The target is the ubiquitin-like modifier HUB1 from Dothideomycetes.

Target sequence: MIIVTVNDRLGTKAQIPCLASDSVKAFKAMVAAHIGRAPHEIMLKRQGERPFKDVLSLEDYGVSHGVQLDLELDTGD

Starting antibody Fv, with VH and VL each numbered sequentially: VH: QVQLVQSGAEVKKPGASVKVSCKAFGYTFTNYRIHWVRQAPGQGLEWVGWIDPYRGETRYAQKFQGRVTMTRDTSISTAYMELSRLRSDDTAVYYCARLDTTLAFSLGSWGQGTMVTVSS VL: DIQMTQSPSSVSASVGDRVTIACQASQYVRYFLNWYQQRPGKAPQLLIYAAIFLASGVPSRFSGSGSGTDFTLTINSLQPEDFATYYCQQNYYLPWTFGGGTKLEIK

A model of the two together, with the target as the first chain:
């Protein structure tokens, strides 16, 4: 089990317990549920990089304990 | 440094309403949800619901839906819980607690509690 | 709703003992399991979050373990100040639910 920090654009940090083997899709679902959003409304990324693909795992992106990721809203308007 | 200070004890008759306040200190009030949890005398803890003070969004446990209203006044950093149509089994200590997103969404800071007694 | 079942409901132990408290969720909650300590007449205080992490200022004699549905709180070398009621609580799925509590009494 690892803790990943998710930083949103409002300056709020959240610490999410997860598995490195979790898919990005599953991780986004857990984050979305805790912040009151739908999974398709959020994007997960590192600063200056493209959003993570849902089908890959956190470990595929080198995410380990204590890593900080950026959370952005995908308005899809 | 984070501190939640609640209003004083209340004695009510069945059918009345009660409004408990929870004033926040030591942090930016609108950045963190406030949860309400109650404890009947000699009993365990029961989750009532939460309010997001930023937009005023709320979620209530189904048991309380229709009888509870959570509000806030951001100008004085205060959350409120109002429970209507009181009955004797609503007698409990009511706690406010802050959701700590940096503690994996646990309840890291609690108010001192407000005793609400419902008796005829 | 996710039911949280604690056992035992009470335990008597001596200073220096090791005490374990079990908590079982009726559904999978991953690591979203917290432990609170409540001393008589006081508000609950966060003891452990995410099943295994100690809250700030919590002595190292406390430890948490488990995942999924089965969780344990362990107190190594029980101290007089540990006399309290302990609650587990899941924060995975609304409504958030608490175990029934375990009252720890000193012999």
């Amino acid at each position: 089990m690892i803790i990943v920090t998710v930083n949103d654009r409002l300056g709020t940090k959240a610490q999410i317990p997860c598995l490195a083997s979790d898919s990005v899709k599953a991780f986004k679902a857990m984050v979305a549920a805790h912040i009151g959003r739908a999974p398709h409304e959020i994007m997960l990324k590192r600063q200056g990089e493209r959003p993570f693909k849902d089908v890959l795992s956190l470990e595929d992106y080198g995410v380990s304990h204590g890593v900080q990721l950026d959370l952005e809203l995908d308005t899809g308007d | 440094q984070v501190q939640l200070v609640q209003s004083g004890a209340e004695v009510k008759k069945p059918g009345a309403s009660v409004k408990v306040s929870c004033k926040a200190f030591g942090y930016t009030f609108t950045n963190y949800r406030i949860h309400w949890v109650r404890q009947a005398p000699g009993q365990g803890l029961e989750w009532v619901g939460w309010i997001d003070p930023y937009r005023g969004e709320t979620r209530y446990a189904q048991k309380f839906q229709g009888r509870v209203t959570m509000t806030r006044d951001t100008s004085i950093s205060t959350a409120y819980m109002e429970l209507s149509r009181l009955r004797s089994d609503d007698t409990a200590v009511y706690y406010c607690a802050r959701l700590d997103t940096t503690l994996a969404f646990s309840l890291g800071s609690w108010g001192q509690g407000t005793m609400v007694t419902v008796s005829s | 709703d996710i039911q949280m079942t604690q056992s035992p409901s009470s335990v008597s132990a001596s200073v220096g003992d090791r005490v374990t408290i079990a908590c079982q969720a009726s559904q999978y909650v991953r690591y979203f399991l917290n432990w609170y300590q409540q001393r008589p007449g006081k508000a609950p205080q966060l003891l452990i979050y995410a099943a295994i992490f100690l809250a700030s200022g919590v002595p190292s004699r406390f430890s948490g373990s488990g995942s999924g549905t089965d969780f344990t709180l362990t107190i190594n070398s029980l101290q007089p100040e540990d006399f309290a009621t302990y609650y587990c609580q899941q924060n995975y799925y609304l409504p958030w639910t608490f175990g029934g509590g375990t009252k720890l009494e000193i012999k």

All structures and effects on binding are computed by a prediction model, so they are presumably reasonable guesses rather than measurements.

## Trial 1: VL position 32

What happens when VL Phe32Trp enlarges an aromatic ring in CDR-L1?

The modelled interface improves greatly, and the variant becomes the running best. Phenylalanine rests against target Pro17, Met30 and His34, whereas tryptophan meets target Ile16, Pro17 and His34. The broader indole probably covers this largely nonpolar patch more fully, outweighing the contact that VH Ala104 loses with target Pro17.

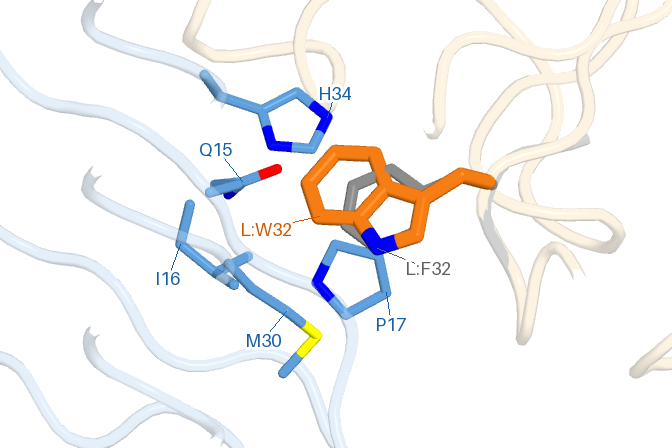
VL Phe32Trp is shown with the old side chain in gray, the new one in orange, and target Gln15, Ile16, Pro17, Met30 and His34 in blue. Each close-up shows one of several predicted models, with close polar atoms joined by dashes; only those that persist from model to model count as bonds in the text.

## Trial 2: VH positions 33 and 105

How does the design fare with VH Arg33Val in CDR-H1 and VH Phe105Asn in CDR-H3?

It is far less likely to bind, by the model, and neither swap is kept. VH Arg33 hydrogen-bonds to the backbone of target His34 and Ile35, while VH Phe105 nestles among target Ala14, Ile16, His34 and Ile35. The variant cannot be placed reliably on the target. Valine cannot make those hydrogen bonds, and asparagine is small and polar for such a site, so either swap or both could be responsible.

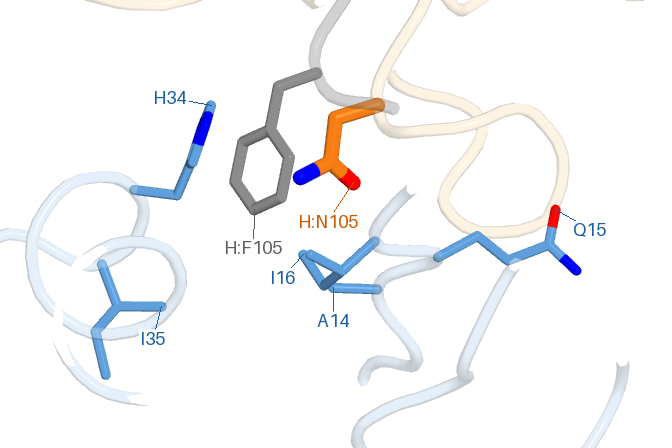
VH Phe105Asn is shown with target Ala14, Gln15, Ile16, His34 and Ile35.

## Trial 3: VL position 31

What does VL Tyr31Phe do by removing a hydroxyl from CDR-L1?

It is expected to enhance affinity and is carried forward. Tyrosine lies against target Met1, Pro17 and Leu19; phenylalanine keeps these neighbours and adds target Cys18. A plain ring may settle more easily on this hydrophobic surface, with no hydroxyl needing water or a hydrogen-bond partner.

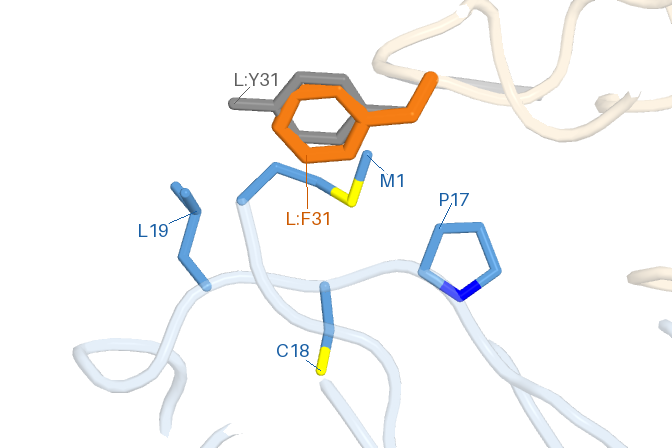
VL Tyr31Phe appears beside target Met1, Pro17, Cys18 and Leu19.

## Trial 4: VL positions 31 and 50

What follows from combining VL Phe31Glu in CDR-L1 with VL Ala50Arg in CDR-L2?

The modelled interface deteriorates sharply, so the running best stands. Before the swaps, VL Phe31 covers target Met1, Pro17, Cys18 and Leu19, and VL Ala50 touches the same proline. Afterwards, the model finds no trustworthy arrangement for the complex. Burying charges against nonpolar groups is usually costly, which may explain the result, but this trial cannot apportion the loss between the swaps.

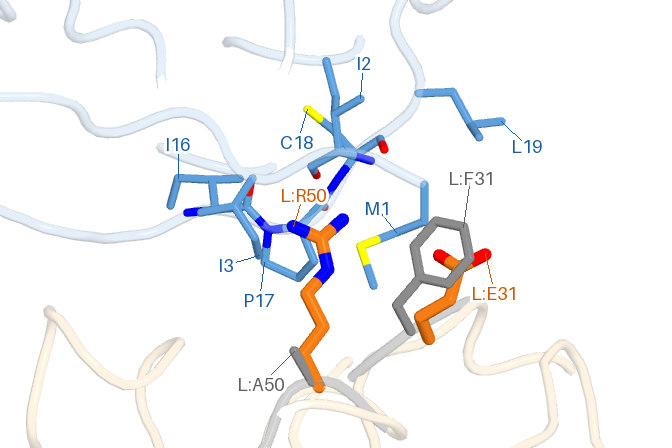
VL Ala50Arg and VL Phe31Glu are laid onto the earlier design's pose, with target residues including Met1, Ile3, Pro17 and Leu19.

## Trial 5: VL position 32

With phenylalanine now at VL position 31, what is the effect of the reverse swap VL Trp32Phe?

It is expected to reduce affinity, and tryptophan stays. In the running best, the indole spans target Ile16, Pro17, Met30 and His34, of which phenylalanine retains only Pro17 and His34. VH Ala104 picks up target Pro17 and VL Arg30 picks up target Met30, apparently without making up the difference. The larger ring is thus favored beside either tyrosine or phenylalanine at VL position 31.

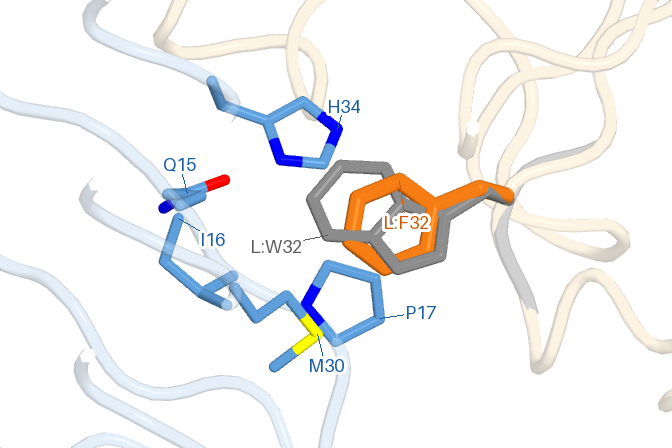
VL Trp32Phe is drawn with target Gln15, Ile16, Pro17, Met30 and His34.

## Trial 6: VH position 33

How does VH Arg33Leu, which replaces a charge with a hydrocarbon side chain, compare?

The modelled interface holds about level, and the swap is not adopted. Arginine's hydrogen bonding to the backbone of target His34 and Ile35 gives way to leucine's nonpolar contact with Ile35. Elsewhere, VH Tyr32, Trp50 and Arg55 come against target Thr12, Gly36 and Arg37, respectively, while VL Trp32 loses target Ile16. The gains and losses seem to cancel, suggesting that the arginine is dispensable.

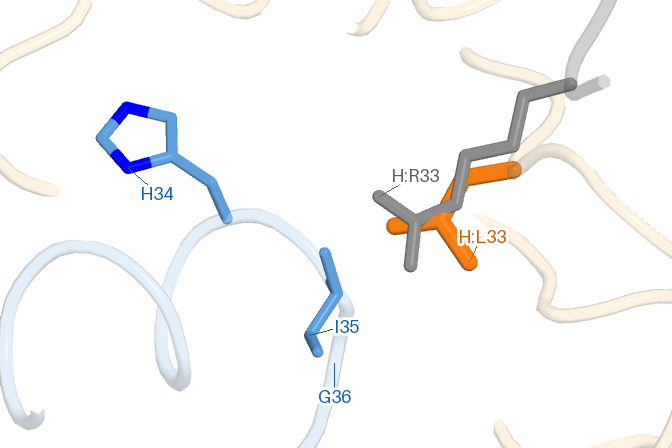
VH Arg33Leu is shown near target His34, Ile35 and Gly36.

## Trial 7: VH position 105

What happens when VH Phe105Tyr adds a hydroxyl to this CDR-H3 ring?

The design becomes less likely to bind, by the model, so phenylalanine remains. Both rings contact target Ala14, Ile16, His34 and Ile35, and VH Ala104 even gains target Pro17. The contacts therefore do not explain the decline. One possibility is that the hydroxyl sheds water without finding a good partner.

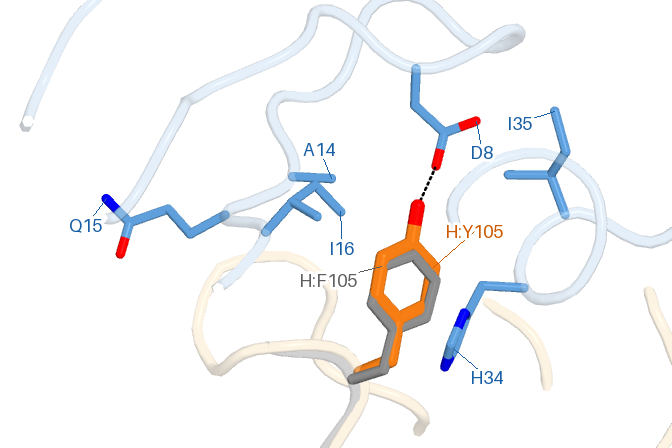
VH Phe105Tyr appears with target Asp8, Ala14, Gln15, Ile16, His34 and Ile35.

## Trial 8: VL position 50

What does VL Ala50Arg do on its own?

It is expected to reduce affinity greatly and is set aside. Alanine's methyl group sits against target Pro17, while the arginine variant has no dependable predicted placement. There may be too little room for a long, charged side chain. This swap alone suffices for a large loss like that in trial 4, though that does not show VL Phe31Glu to be harmless.

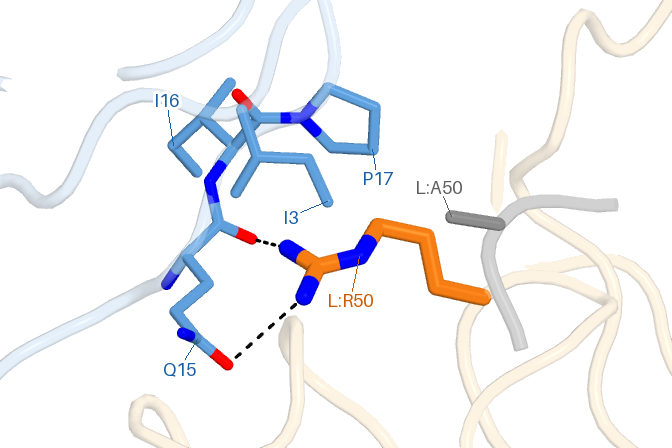
VL Ala50Arg is drawn beside target Ile3, Gln15, Ile16 and Pro17.

## Trial 9: VH position 54 and VL position 93

How does the design respond to VH Tyr54Gly in CDR-H2 together with VL Tyr93Lys in CDR-L3?

By the model, it is more likely to bind, and both swaps enter the running best. Neither position keeps a consistent contact with the target before or after, so direct contacts offer no explanation. An indirect effect on loop shape or charge is conceivable, but neither swap can be credited separately.

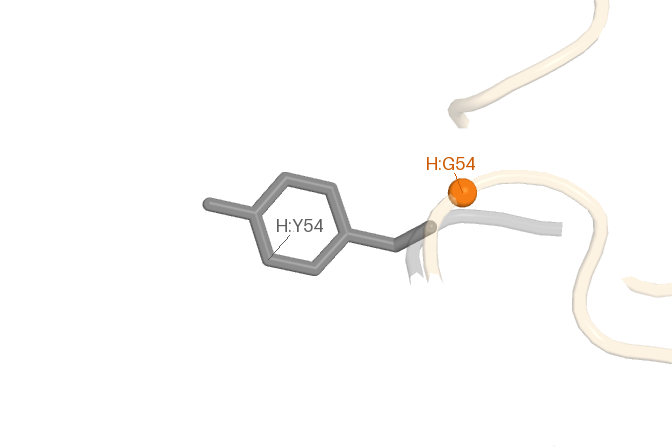
VH Tyr54Gly is shown with no target residue near enough to be drawn.

## Trial 10: VH position 105

What comes of exchanging an aromatic side chain for an aliphatic one with VH Phe105Leu?

The modelled interface deteriorates severely, and the swap is dropped. In the running best, phenylalanine leans on target Ala14, His34 and Ile35; with leucine, the model cannot settle on how the partners meet. Hydrophobicity alone appears insufficient here, and the ring's size and flat face probably matter too.

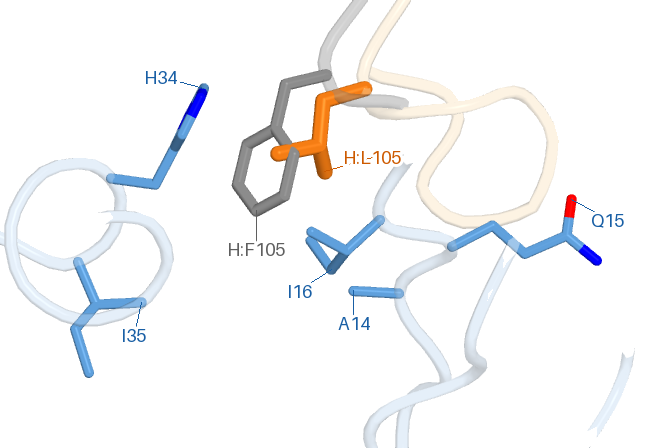
VH Phe105Leu is shown among target Ala14, Gln15, Ile16, His34 and Ile35.

## Trial 11: VH position 33 and VL position 31

What if VH Arg33Tyr introduces a ring while VL Phe31Gln removes one?

The pair is expected to reduce affinity by a large margin, leaving the running best unchanged. VH Arg33 by now only grazes target His34, Ile35 and Gly36, whereas tyrosine rests on Ile35 and hydrogen-bonds to its backbone. VL Gln31 keeps target Met1 but gives up Pro17, Cys18 and Leu19. VH Thr102 also loses target Lys13, while VH Ala104 gains target Pro17 and VL Arg30 gains target Met30. The lost coverage at VL position 31 is a plausible cause, although neither swap is tested alone.

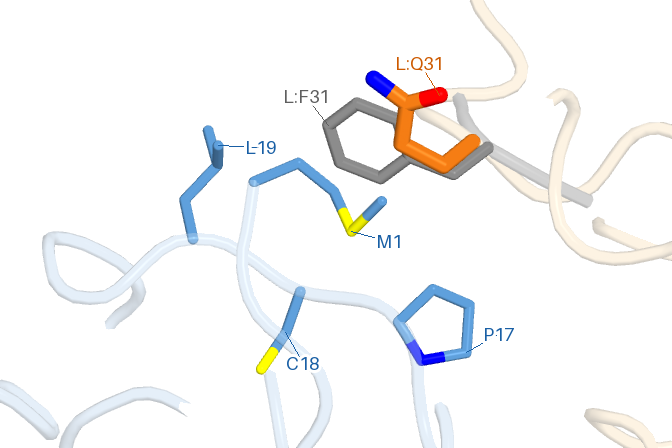
VL Phe31Gln appears with target Met1, Pro17, Cys18 and Leu19.

## Trial 12: VL position 30

How does VL Arg30Phe in CDR-L1 affect the design?

It is about as likely to bind as before, by the model, and arginine is retained. The salt bridge to target Asp22 is exchanged for a ring contact with target Met30. This position can reach both an acidic and a nonpolar partner, and the alternatives seem to be of similar value.

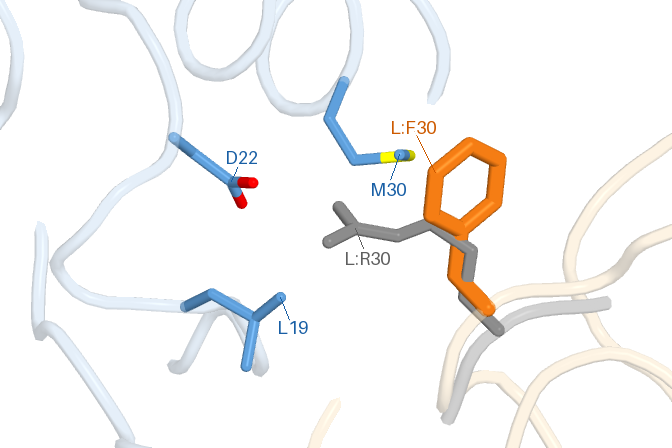
VL Arg30Phe is drawn with target Leu19, Asp22 and Met30.

## Trial 13: VH position 105

What is the result of putting proline into CDR-H3 with VH Phe105Pro?

The variant is much less likely to bind, by the model, and is not kept. The ring that meets target Ala14, His34 and Ile35 is gone, and no reliable complex is predicted. Proline lacks phenylalanine's reach, and its constrained backbone may also reshape the loop.

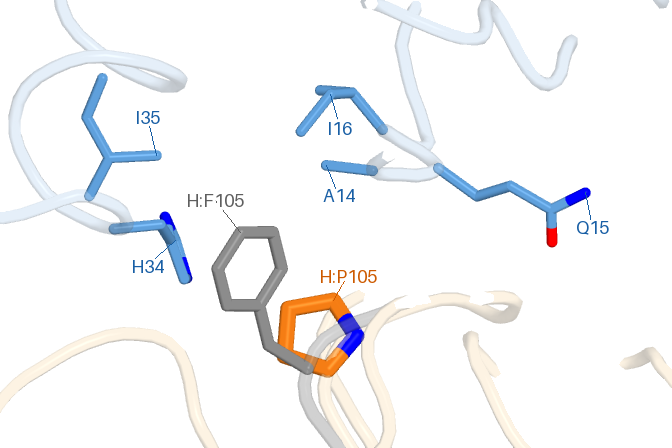
VH Phe105Pro is laid onto the earlier design's pose beside target Ala14, Gln15, Ile16, His34 and Ile35.

## Trial 14: VL position 91

What happens when VL Asn91Asp turns an amide in CDR-L3 into a carboxylate?

The modelled interface deteriorates greatly, so asparagine stays. VL Asn91 makes a backbone hydrogen bond to target His34, while aspartate has no lasting target contact. VH Thr102, VH Phe105 and VL Phe31 also lose target Lys13, Ile35 and Leu19, respectively. In exchange, VH Tyr32 touches target Thr12, and VH Arg55 and Ala104 hydrogen-bond to the target backbone at Gly36 and Gln15. Such scattered changes suggest that the new charge is poorly accommodated and shifts the whole fit.

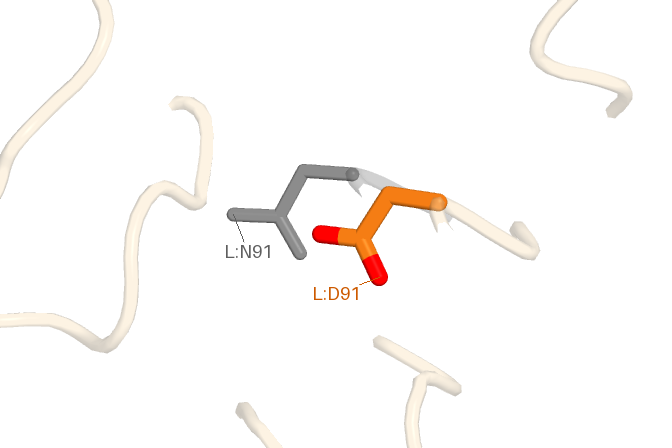
VL Asn91Asp is shown without target residues, as none lies close enough.

## Trial 15: VL position 91

How does an uncharged ring fare at the same place, with VL Asn91Phe?

This swap is expected to reduce affinity steeply and is discarded. In place of a complex with the backbone hydrogen bond to target His34, the model offers only an uncertain placement. Together with the aspartate result, this suggests that a compact, neutral amide helps hold the loop in position.

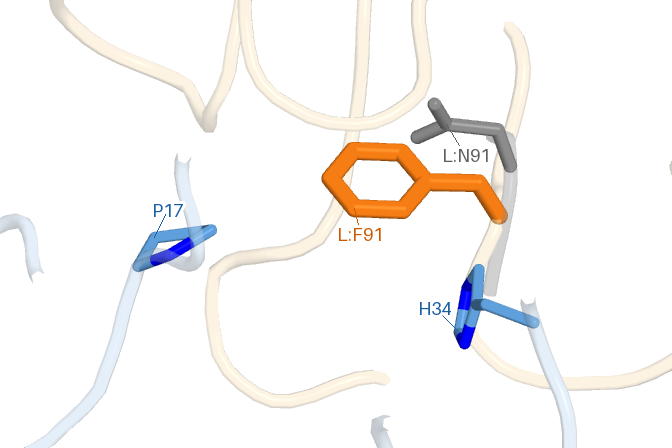
VL Asn91Phe appears near target Pro17 and His34.

## Trial 16: VL position 31

What does a small, branched side chain do in CDR-L1, with VL Phe31Thr?

The modelled interface deteriorates, and phenylalanine is kept. Threonine still touches target Met1 but no longer reaches Pro17, Cys18 or Leu19, although VH Ala104 gains target Pro17. A preference for a broad, nonpolar ring would fit every variant tried at this position.

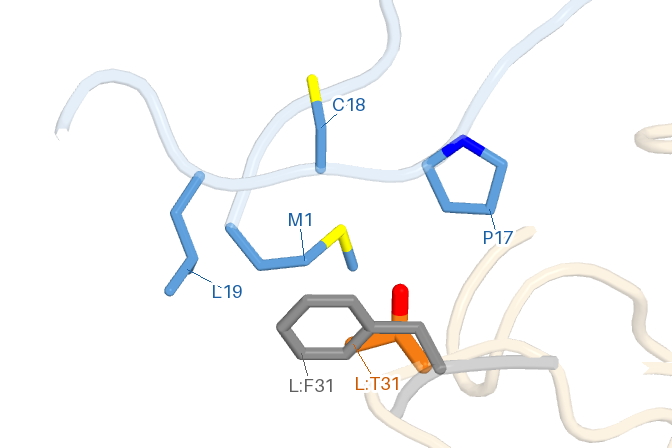
VL Phe31Thr is drawn beside target Met1, Pro17, Cys18 and Leu19.

## The overall best

The variant from trial 9 ranks highest, carrying VL Tyr31Phe, VL Phe32Trp, VL Tyr93Lys and VH Tyr54Gly. By the model, it is far more likely to bind than the starting design, and its interface is predicted with confidence.

Final sequence: VH: QVQLVQSGAEVKKPGASVKVSCKAFGYTFTNYRIHWVRQAPGQGLEWVGWIDPGRGETRYAQKFQGRVTMTRDTSISTAYMELSRLRSDDTAVYYCARLDTTLAFSLGSWGQGTMVTVSS VL: DIQMTQSPSSVSASVGDRVTIACQASQYVRFWLNWYQQRPGKAPQLLIYAAIFLASGVPSRFSGSGSGTDFTLTINSLQPEDFATYYCQQNYKLPWTFGGGTKLEIK

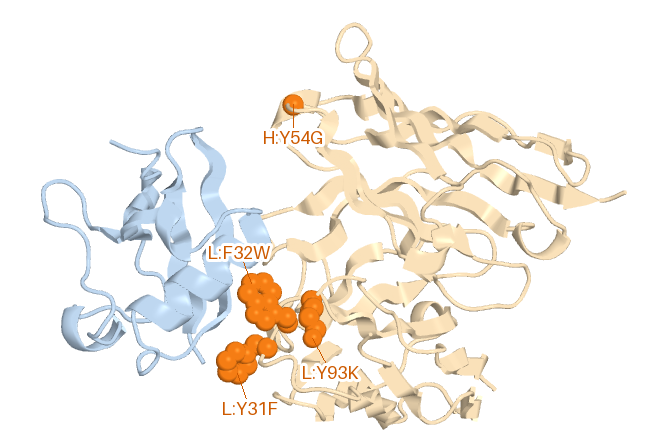
The final complex has the target in pale blue, the binder in pale orange, and the side chains that differ from the start as orange spheres.

## What this target wants from a binder

The predictions favor aromatic coverage of HUB1's nonpolar surface: phenylalanine at VL position 31 over target Met1 and Pro17 to Leu19, tryptophan at VL position 32 across target Ile16, Pro17, Met30 and His34, and phenylalanine at VH position 105 against target Ala14, His34 and Ile35. Beside these rings, they favor small VL Ala50 and neutral VL Asn91.

Other predicted contacts go untested by any swap. VH Thr101 hydrogen-bonds to the target backbone at Lys13 and Gln15, VH Thr102 touches target Lys13, VL Ile52 and Phe53 gather around target Met1, and VL Tyr92 meets target Met30. There is some latitude at VH position 33 and VL position 30, where leucine and phenylalanine, respectively, do about as well as arginine.

The predictions favor avoiding a hydroxyl or a smaller side chain at VL position 31 and VH position 105, a smaller ring at VL position 32, arginine at VL position 50, and aspartate or phenylalanine at VL position 91.